The target is the DNA repair protein RadC from Mitsuokella multacida, possibly a single domain of it.

Target sequence: MSNMKTIIKRMSVQLVKESSHKYDVPRTLHSPEDAAEFIKSVIDFDTVPCELFIVVPIDSKSKPLCVTVVTKGTLNCSLVHPREVFQPCLLANAAACFVFHNHPSGDVTPSREDKAITERLVKAGHILDVPVLDHIIVGDNFYSFRTDGTERRCNIIW

Starting minibinder sequence: QDIRISRRRLRRAMRRLREYGEFTFDDDGVTIYLFDDDDDIAQIILLVLRLYLNNRRRRRRRRRH

Co-folded model of the target and the binder:
């Protein structure tokens, strides 16, 4: 038998806003290069010894609406749920989003887990009408799942 | 500037989510039956419903003043 549940809940909205800052940075994210430059200007990854997963909701003109750190993990552990990624997107009324994470080692080669989370987020984005435009890994350089995919197993259906 | 959550987007998301479960609204809340035990889908459903129901409360508060 399939897993059946009856859920009766009184719901509330949890608004998560850690800070609000104005930055003098490129205001539109039209390319992976733009996105990588933007996130590096907002977050100093050299001072972060662990893996961060970040969502940047954008408006219809590709301008960032906010920067949200979704998870902060150990070097070998990352817990990312689509709910945590898309809540800030929906609250900001985003047209789309970019997602990022860093590899503290500097090596931006995507792991199997990095591909899996990308696929999960793309699926959720289509359901929620907030497409994920790219997933960018930041290290000594950057890796873009959308443009730097080199093998079928790294290819994402966007 | 006032950030408004799109009811149209939330309704569209709920329509797509019906592929994964059934939603029944009553006086006390929402009953959800999931066809499969998919944690991502369950959490997305809860997110959408939370925002949808809160959006109705926020619109009432704004109308009061």
């Amino acid at each position: 038998m399939s897993n059946m549940k009856t859920i009766i809940k009184r719901m509330s909205v949890q608004l998560v806003k850690e800070s609000s800052h104005k930055y003098d940075v490129p205001r539109t994210l039209h390319s992976p290069e733009d996105a990588a430059e933007f996130i590096k200007s907002v977050i100093d990854f050299d001072t972060v010894p662990c893996e961060l997963f970040i969502v940047v909701p954008i408006d219809s003109k590709s301008k960032p609406l906010c920067v949200t750190v979704v998870t902060k993990g150990t070097l070998n552990c990352s817990l990312v749920h689509p709910r945590e990624v898309f809540q800030p997107c929906l609250l900001a009324n985003a047209a789309a989003c970019f997602v990022f994470h860093n590899h503290p080692s500097g090596d931006v080669t995507p792991s199997r887990e990095d591909k899996a989370i990308t696929e999960r987020l793309v699926k959720a984005g289509h359901i929620l009408d907030v497409p994920v435009l790219d997933h960018i890994i930041v290290g000594d350089n950057f890796y873009s799942f959308r443009t730097d995919g080199t093998e079928r197993r790294c290819n994402i259906i966007w | 500037q006032d950030i408004r959550i799109s009811r149209r987007r939330l309704r569209r998301a709920m329509r797509r989510l019906r592929e994964y479960g059934e939603f029944t609204f009553d006086d006390d809340g929402v009953t959800i039956y999931l066809f499969d035990d998919d944690d991502d889908i369950a959490q997305i459903i809860l997110l959408v419903l939370r925002l949808y129901l809160n959006n109705r409360r926020r619109r009432r508060r704004r109308r009061r003043h």

All structures and outcomes below are computed, and none rests on a binding measurement.

## Variant 1

With threonine in place of Tyr33 and valine in place of Leu49, the binder's modelled interaction gets stronger. Both positions, in its second strand and second helix respectively, only graze the target's N-terminal segment before and after, so their contacts do not explain the gain. Binder Arg9 leaves target Leu90 and hydrogen-bonds to the backbone of target Asp129. This variant becomes the working design.

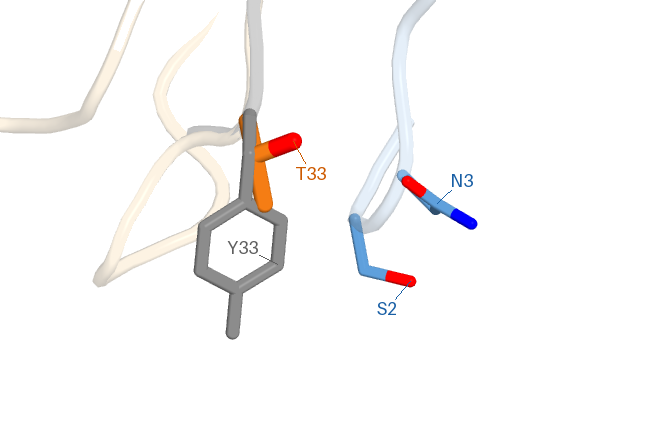
Threonine in place of Tyr33 near target Ser2 and Asn3, with the old side chain gray, the new one orange and target residues blue. Each close-up shows one of several predicted models, with close polar atoms joined by dashes; the description keeps to bonds found in a majority of the models.

## Variant 2

Glycine in place of Gln1, methionine in place of Ile3 and glutamate in place of Arg57 leave predicted affinity about level. Position 1 has no steady contact either way. Binder Met3 packs against target Leu91, and Glu57 removes a like-charge pairing with target Arg10, though also the packing there. The mutations are not kept.

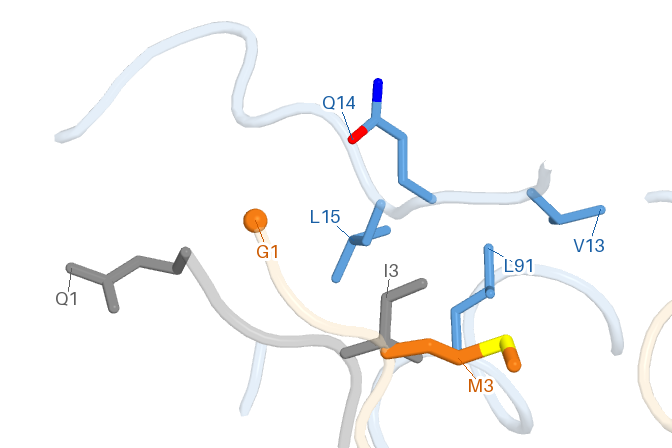
Methionine in place of Ile3 and glycine in place of Gln1, with target Val13, Gln14, Leu15 and Leu91.

## Variant 3

Glutamate in place of Arg4 and arginine in place of Leu51 put the binder far behind in the prediction, with no reliable bound structure. Binder Arg4 made a backbone hydrogen bond with target Leu91, while Leu51, in the second helix, lay against target Leu90. A charge probably suits that nonpolar contact poorly, although neither mutation is tested alone.

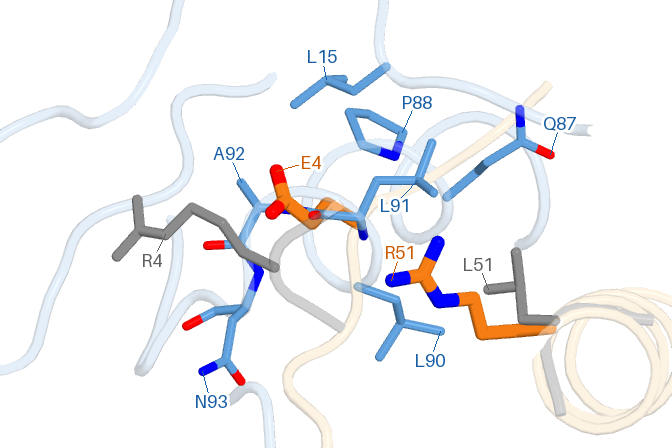
Glutamate in place of Arg4 and arginine in place of Leu51, overlaid on the earlier pose near target Leu90 and Leu91.

## Variant 4

Leucine in place of Ile3 and serine in place of Ala13 are expected to reduce affinity sharply. Binder Leu3 packs on target Leu91, and Ser13, in the first helix, hydrogen-bonds to the backbone of target Ile127. The binder shifts, however, and its Ile5 and Ile44 lose packing with target Leu91 and Pro82. A hydroxyl may be unwelcome beside target Ile127 and Leu128.

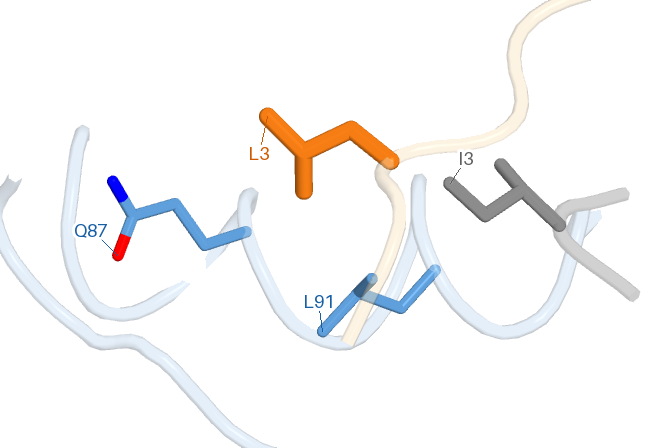
Leucine in place of Ile3, with target Gln87 and Leu91.

## Variant 5

A variant with glycine in place of Asp28, glutamate in place of Gly29 and tyrosine in place of Asn54 is expected to be a stronger binder. The old residues brushed the target's N-terminal segment, and the new ones make no steady contact. The pose shifts: binder Arg9 gives up two hydrogen bonds but regains target Leu90, and binder Tyr20 packs against target Lys123. The benefit may therefore be indirect. All three mutations enter the working design.

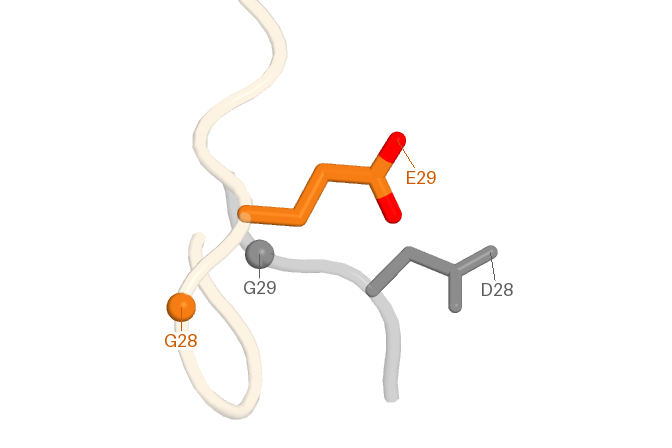
Glycine in place of Asp28 and glutamate in place of Gly29, with no target residue near enough to draw.

## Variant 6

Asparagine in place of Arg9 and leucine in place of Ile44 make little difference to the prediction. The shorter binder Asn9 loses target Leu90 and a hydrogen bond to the backbone of target Ala94. Binder Leu44, still aliphatic, keeps target Pro82 and trades Leu128 for Ala124. The working design is unchanged.

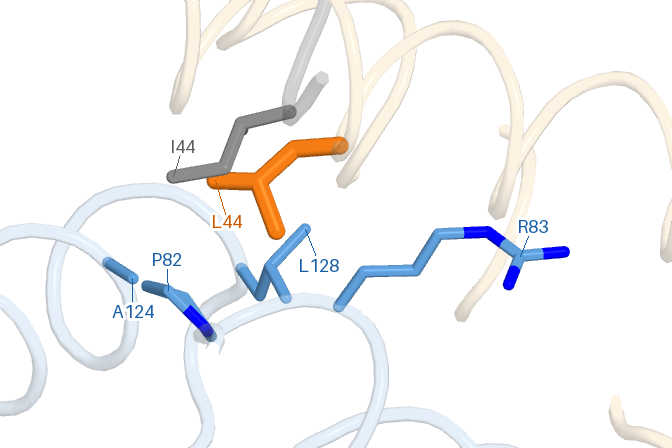
Leucine in place of Ile44, with target Pro82, Arg83, Ala124 and Leu128.

## Variant 7

The modelled interaction holds steady with methionine in place of Ile3, leucine in place of Ala13 and phenylalanine in place of Leu34. Binder Met3 and Leu13 preserve the nonpolar contacts with target Leu91 and Leu128, and Phe34 adds a backbone hydrogen bond with target Met4. Binder Arg16 and Leu17 lose packing on target Ile127, perhaps offsetting the gains. Nothing is carried forward.

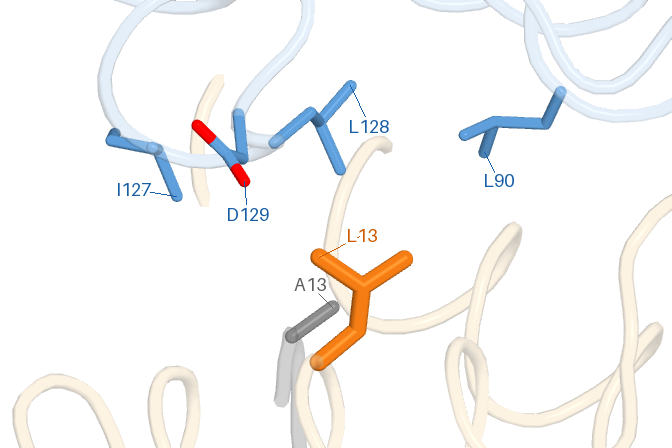
Leucine in place of Ala13, with target Leu90, Ile127, Leu128 and Asp129.

## Variant 8

Valine in place of Ile32 and phenylalanine in place of Leu34 are expected to hurt. These strand positions previously had no steady contact; now binder Val32 skims target Thr6 and Ile8, and Phe34 packs on that threonine. Meanwhile binder Tyr20 loses target Lys123 and Ile127, which may cost more than the new contacts supply.

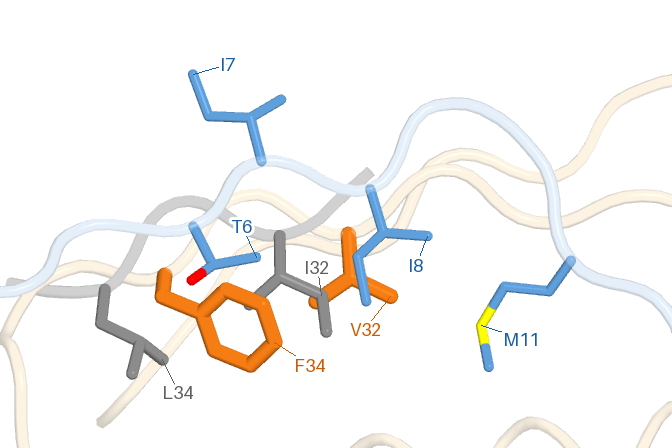
Valine in place of Ile32 and phenylalanine in place of Leu34, with target Thr6, Ile7, Ile8 and Met11.

## Variant 9

Combining leucine in place of Ala13, phenylalanine in place of Leu34 and leucine in place of Ile44 leaves expected affinity much the same. Binder Leu13 retains target Leu128, Phe34 reaches target Met4, and Leu44 adds target Ala124 and Ile127. Against this, binder Arg16 loses its packing on target Ile127 and its salt bridge with Asp129. The combination is not adopted.

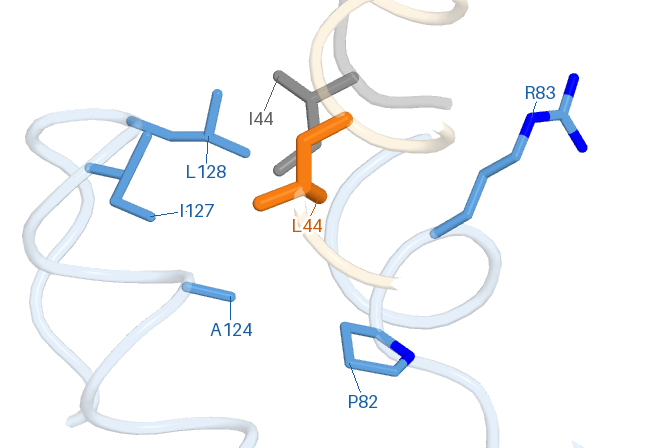
Leucine in place of Ile44, with target Pro82, Arg83, Ala124, Ile127 and Leu128.

## Variant 10

With histidine in place of Tyr20 and valine in place of Ile41, the binder is expected to be much weaker, and its placement becomes uncertain. Binder Tyr20, in the first helix, covered target Lys123 and Ile127, which Ile41 only brushed. A smaller, more polar ring may cover these aliphatic surfaces less well.

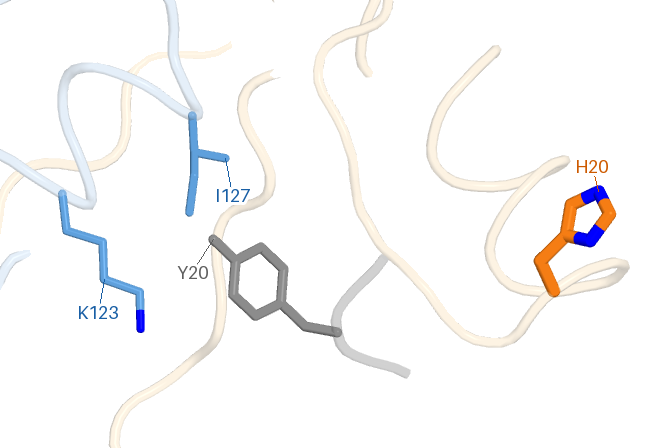
Histidine in place of Tyr20, overlaid on the earlier pose beside target Lys123 and Ile127.

## Variant 11

Aspartate in place of Gly28, phenylalanine in place of Leu46 and leucine in place of Arg50 weaken the modelled interaction. None of the old residues had a steady contact. Binder Asp28 still has none, Phe46 grazes target Ile8, and Leu50 packs on target Met11 and Val13. The pose moves and binder Tyr20 loses target Ile127, so N-terminal contacts again coincide with a loss at this helix.

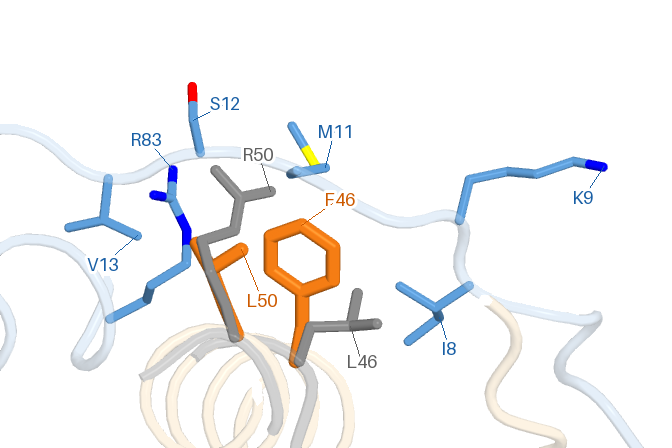
Leucine in place of Arg50 and phenylalanine in place of Leu46, with target Ile8, Met11, Val13 and Arg83.

## Variant 12

A large drop in affinity is predicted for lysine in place of Arg16 and tryptophan in place of Ile44. Binder Lys16 lacks the salt bridge with target Asp129, and its hydrogen bond moves from the target backbone at Ile127 to His126. Binder Trp44 adds contacts with target Arg83, Phe86 and Ala124, but may be too bulky for a site that accepts leucine. Either mutation could be responsible.

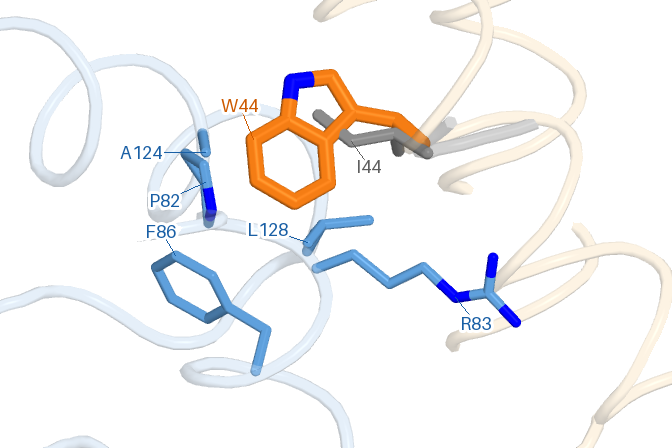
Tryptophan in place of Ile44, with target Pro82, Arg83, Phe86, Ala124 and Leu128.

## Variant 13

Tryptophan in place of Tyr20 and leucine in place of Asp40 come out far behind in the prediction. Binder Trp20 keeps target Ile127 but loses Lys123. Binder Leu40, in the second helix, packs on target Pro82, Arg120 and Lys123, but cannot form the aspartate's salt bridge with that arginine. New backbone hydrogen bonds to target Thr6 and Ile8 apparently do not compensate.

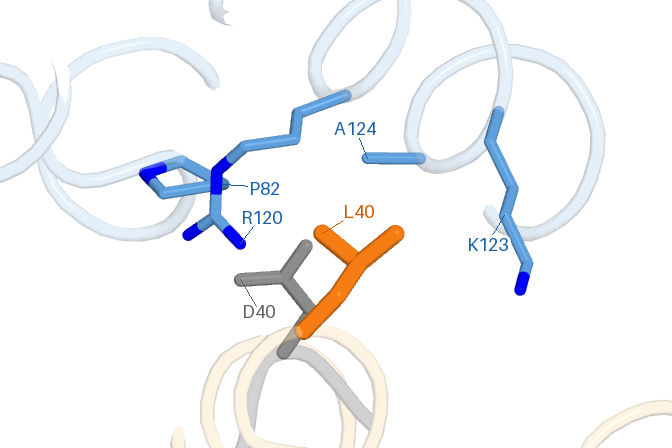
Leucine in place of Asp40, with target Pro82, Arg120, Lys123 and Ala124.

## Variant 14

Methionine in place of Tyr20 and tryptophan in place of Val48 are expected to hurt badly, and no dependable pose emerges. The binder loses the ring that lay on target Lys123 and Ile127. It also gains a large side chain where valine just reached target Leu128, possibly crowding the interface.

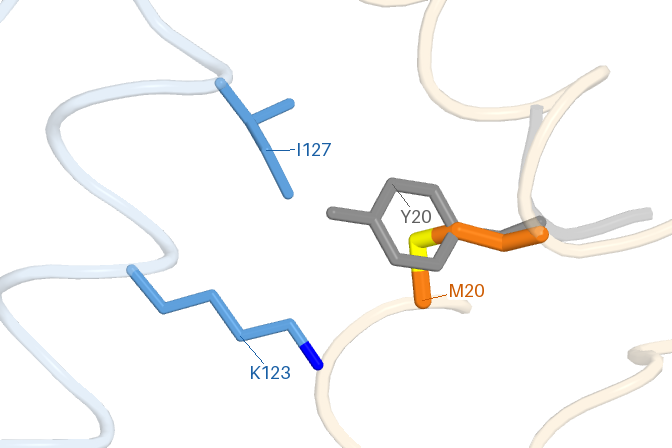
Methionine in place of Tyr20, overlaid on the earlier pose beside target Lys123 and Ile127.

## Variant 15

The modelled interaction gets much weaker with glutamine in place of Arg16, tyrosine in place of Leu17 and lysine in place of Tyr20. All three original binder residues packed around target Ile127, and the variant has no trustworthy pose. Glutamine cannot form a salt bridge with target Asp129, and the new lysine may repel target Lys123.

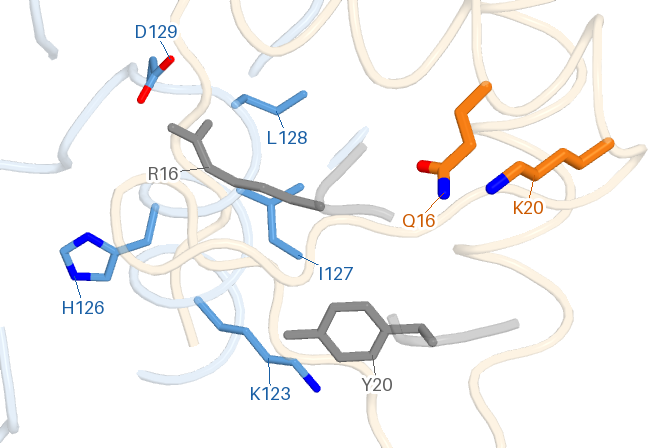
Glutamine in place of Arg16 and lysine in place of Tyr20, overlaid on the earlier pose near target Lys123, Ile127 and Asp129.

## Variant 16

Lysine in place of Arg9 and glutamate in place of Ala13 are expected to reduce affinity greatly, leaving the bound structure unresolved. Binder Arg9 contacted target Leu90 and Ala94, yet asparagine was tolerated there. The likelier cause is thus the charge at binder position 13, where alanine packed against target Leu128.

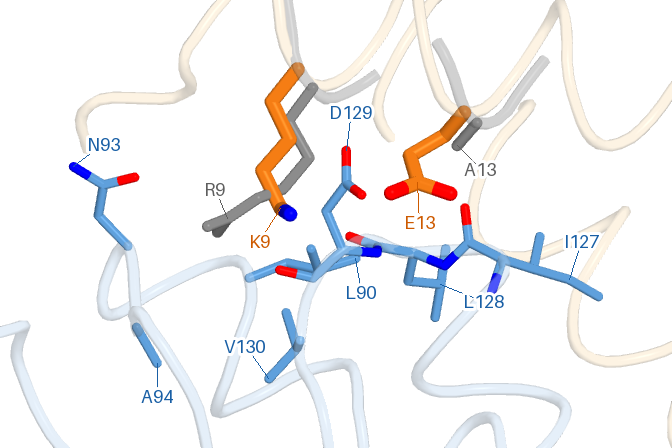
Lysine in place of Arg9 and glutamate in place of Ala13, overlaid on the earlier pose near target Leu90, Ala94 and Leu128.

## Variant 17

Phenylalanine in place of Arg16 and valine in place of Leu17 give what is expected to be a far weaker binder, without a well-defined pose. Phenylalanine can neither pair with target Asp129 nor donate a side-chain hydrogen bond to the backbone of target Ile127. Valine is shorter than leucine, favors helices less, and may fall short of that isoleucine.

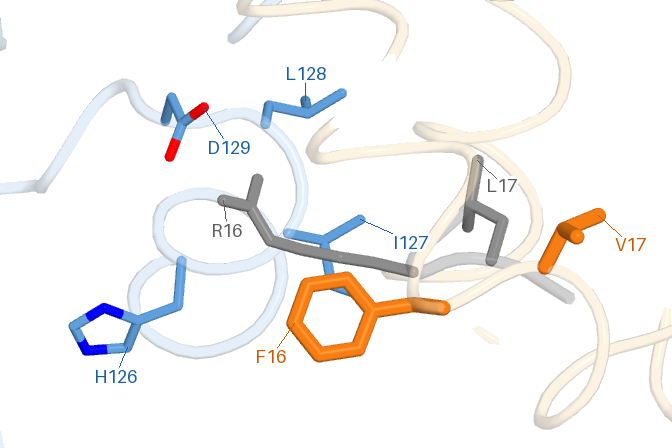
Phenylalanine in place of Arg16 and valine in place of Leu17, overlaid on the earlier pose near target Ile127 and Asp129.

## Variant 18

Aspartate in place of Gln43 and arginine in place of Leu46 are expected neither to help nor to hurt appreciably. Binder Asp43 stays against target Arg83 but loses His81, and position 46 has no steady contact either way. The working design stands.

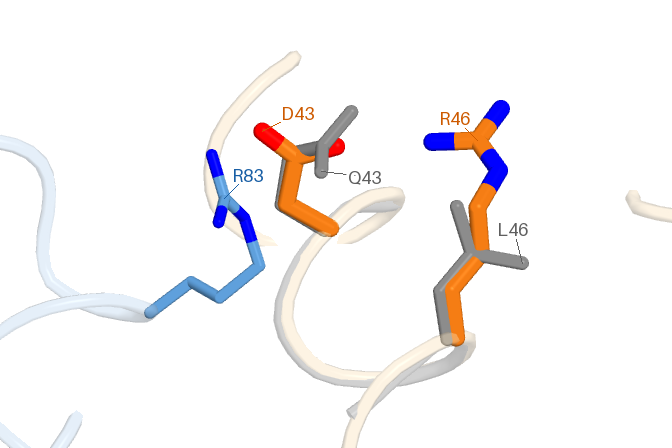
Aspartate in place of Gln43 and arginine in place of Leu46, with target Arg83.

## Variant 19

With glutamine in place of Asp38 and tyrosine in place of Leu51, predicted affinity falls steeply. In a binder loop, Gln38 replaces the salt bridge to target Lys123 with a hydrogen bond. Binder Tyr51 keeps target Leu90, adds Leu91 and hydrogen-bonds to Gln87. The lost charge pair or the larger ring may outweigh these additions.

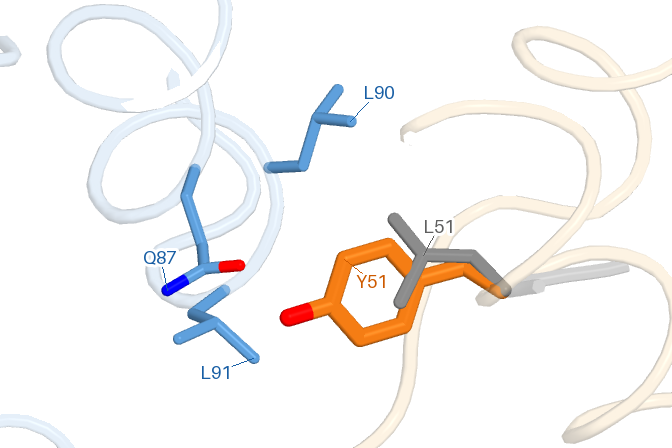
Tyrosine in place of Leu51, with target Gln87, Leu90 and Leu91.

## Overall result

The best design is variant 5, which also carries the mutations of variant 1. It comes out far ahead of the start in the prediction, with a confidently modelled interface, although none of its mutated residues makes a steady target contact.

Final sequence: QDIRISRRRLRRAMRRLREYGEFTFDDGEVTITLFDDDDDIAQIILLVVRLYLYNRRRRRRRRRH

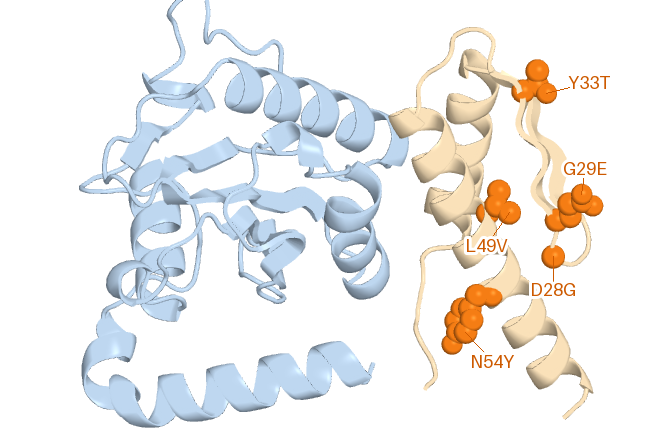
The final complex, with the target pale blue, the binder pale orange and side chains that differ from the start as orange spheres.

## What the target wants

The predictions favor nonpolar coverage of two helical stretches of the target, Pro82 to Leu91 and Arg120 to Leu128. Binder Ile3, Ile5, Leu47 and Leu51 cover the first, Ala13, Leu17 and Tyr20 cover the second, and Ile44 spans both. Methionine appears acceptable at binder position 3, and leucine at 13 and 44.

Complementary charges border this surface: binder Arg12 and Arg16 pair with target Asp129, binder Asp38 with target Lys123, and binder Asp40 with target Arg120. Binder positions 9 and 43 seem more permissive.

Since mutations always came in groups, individual preferences are inferences. The predictions favor keeping binder Arg16, Leu17, Tyr20, Leu51 and the acidic residues at 38 and 40. They disfavor polar side chains at 13 and tryptophan at 44 or 48, and show no reward for extra packing against the target's N-terminal segment.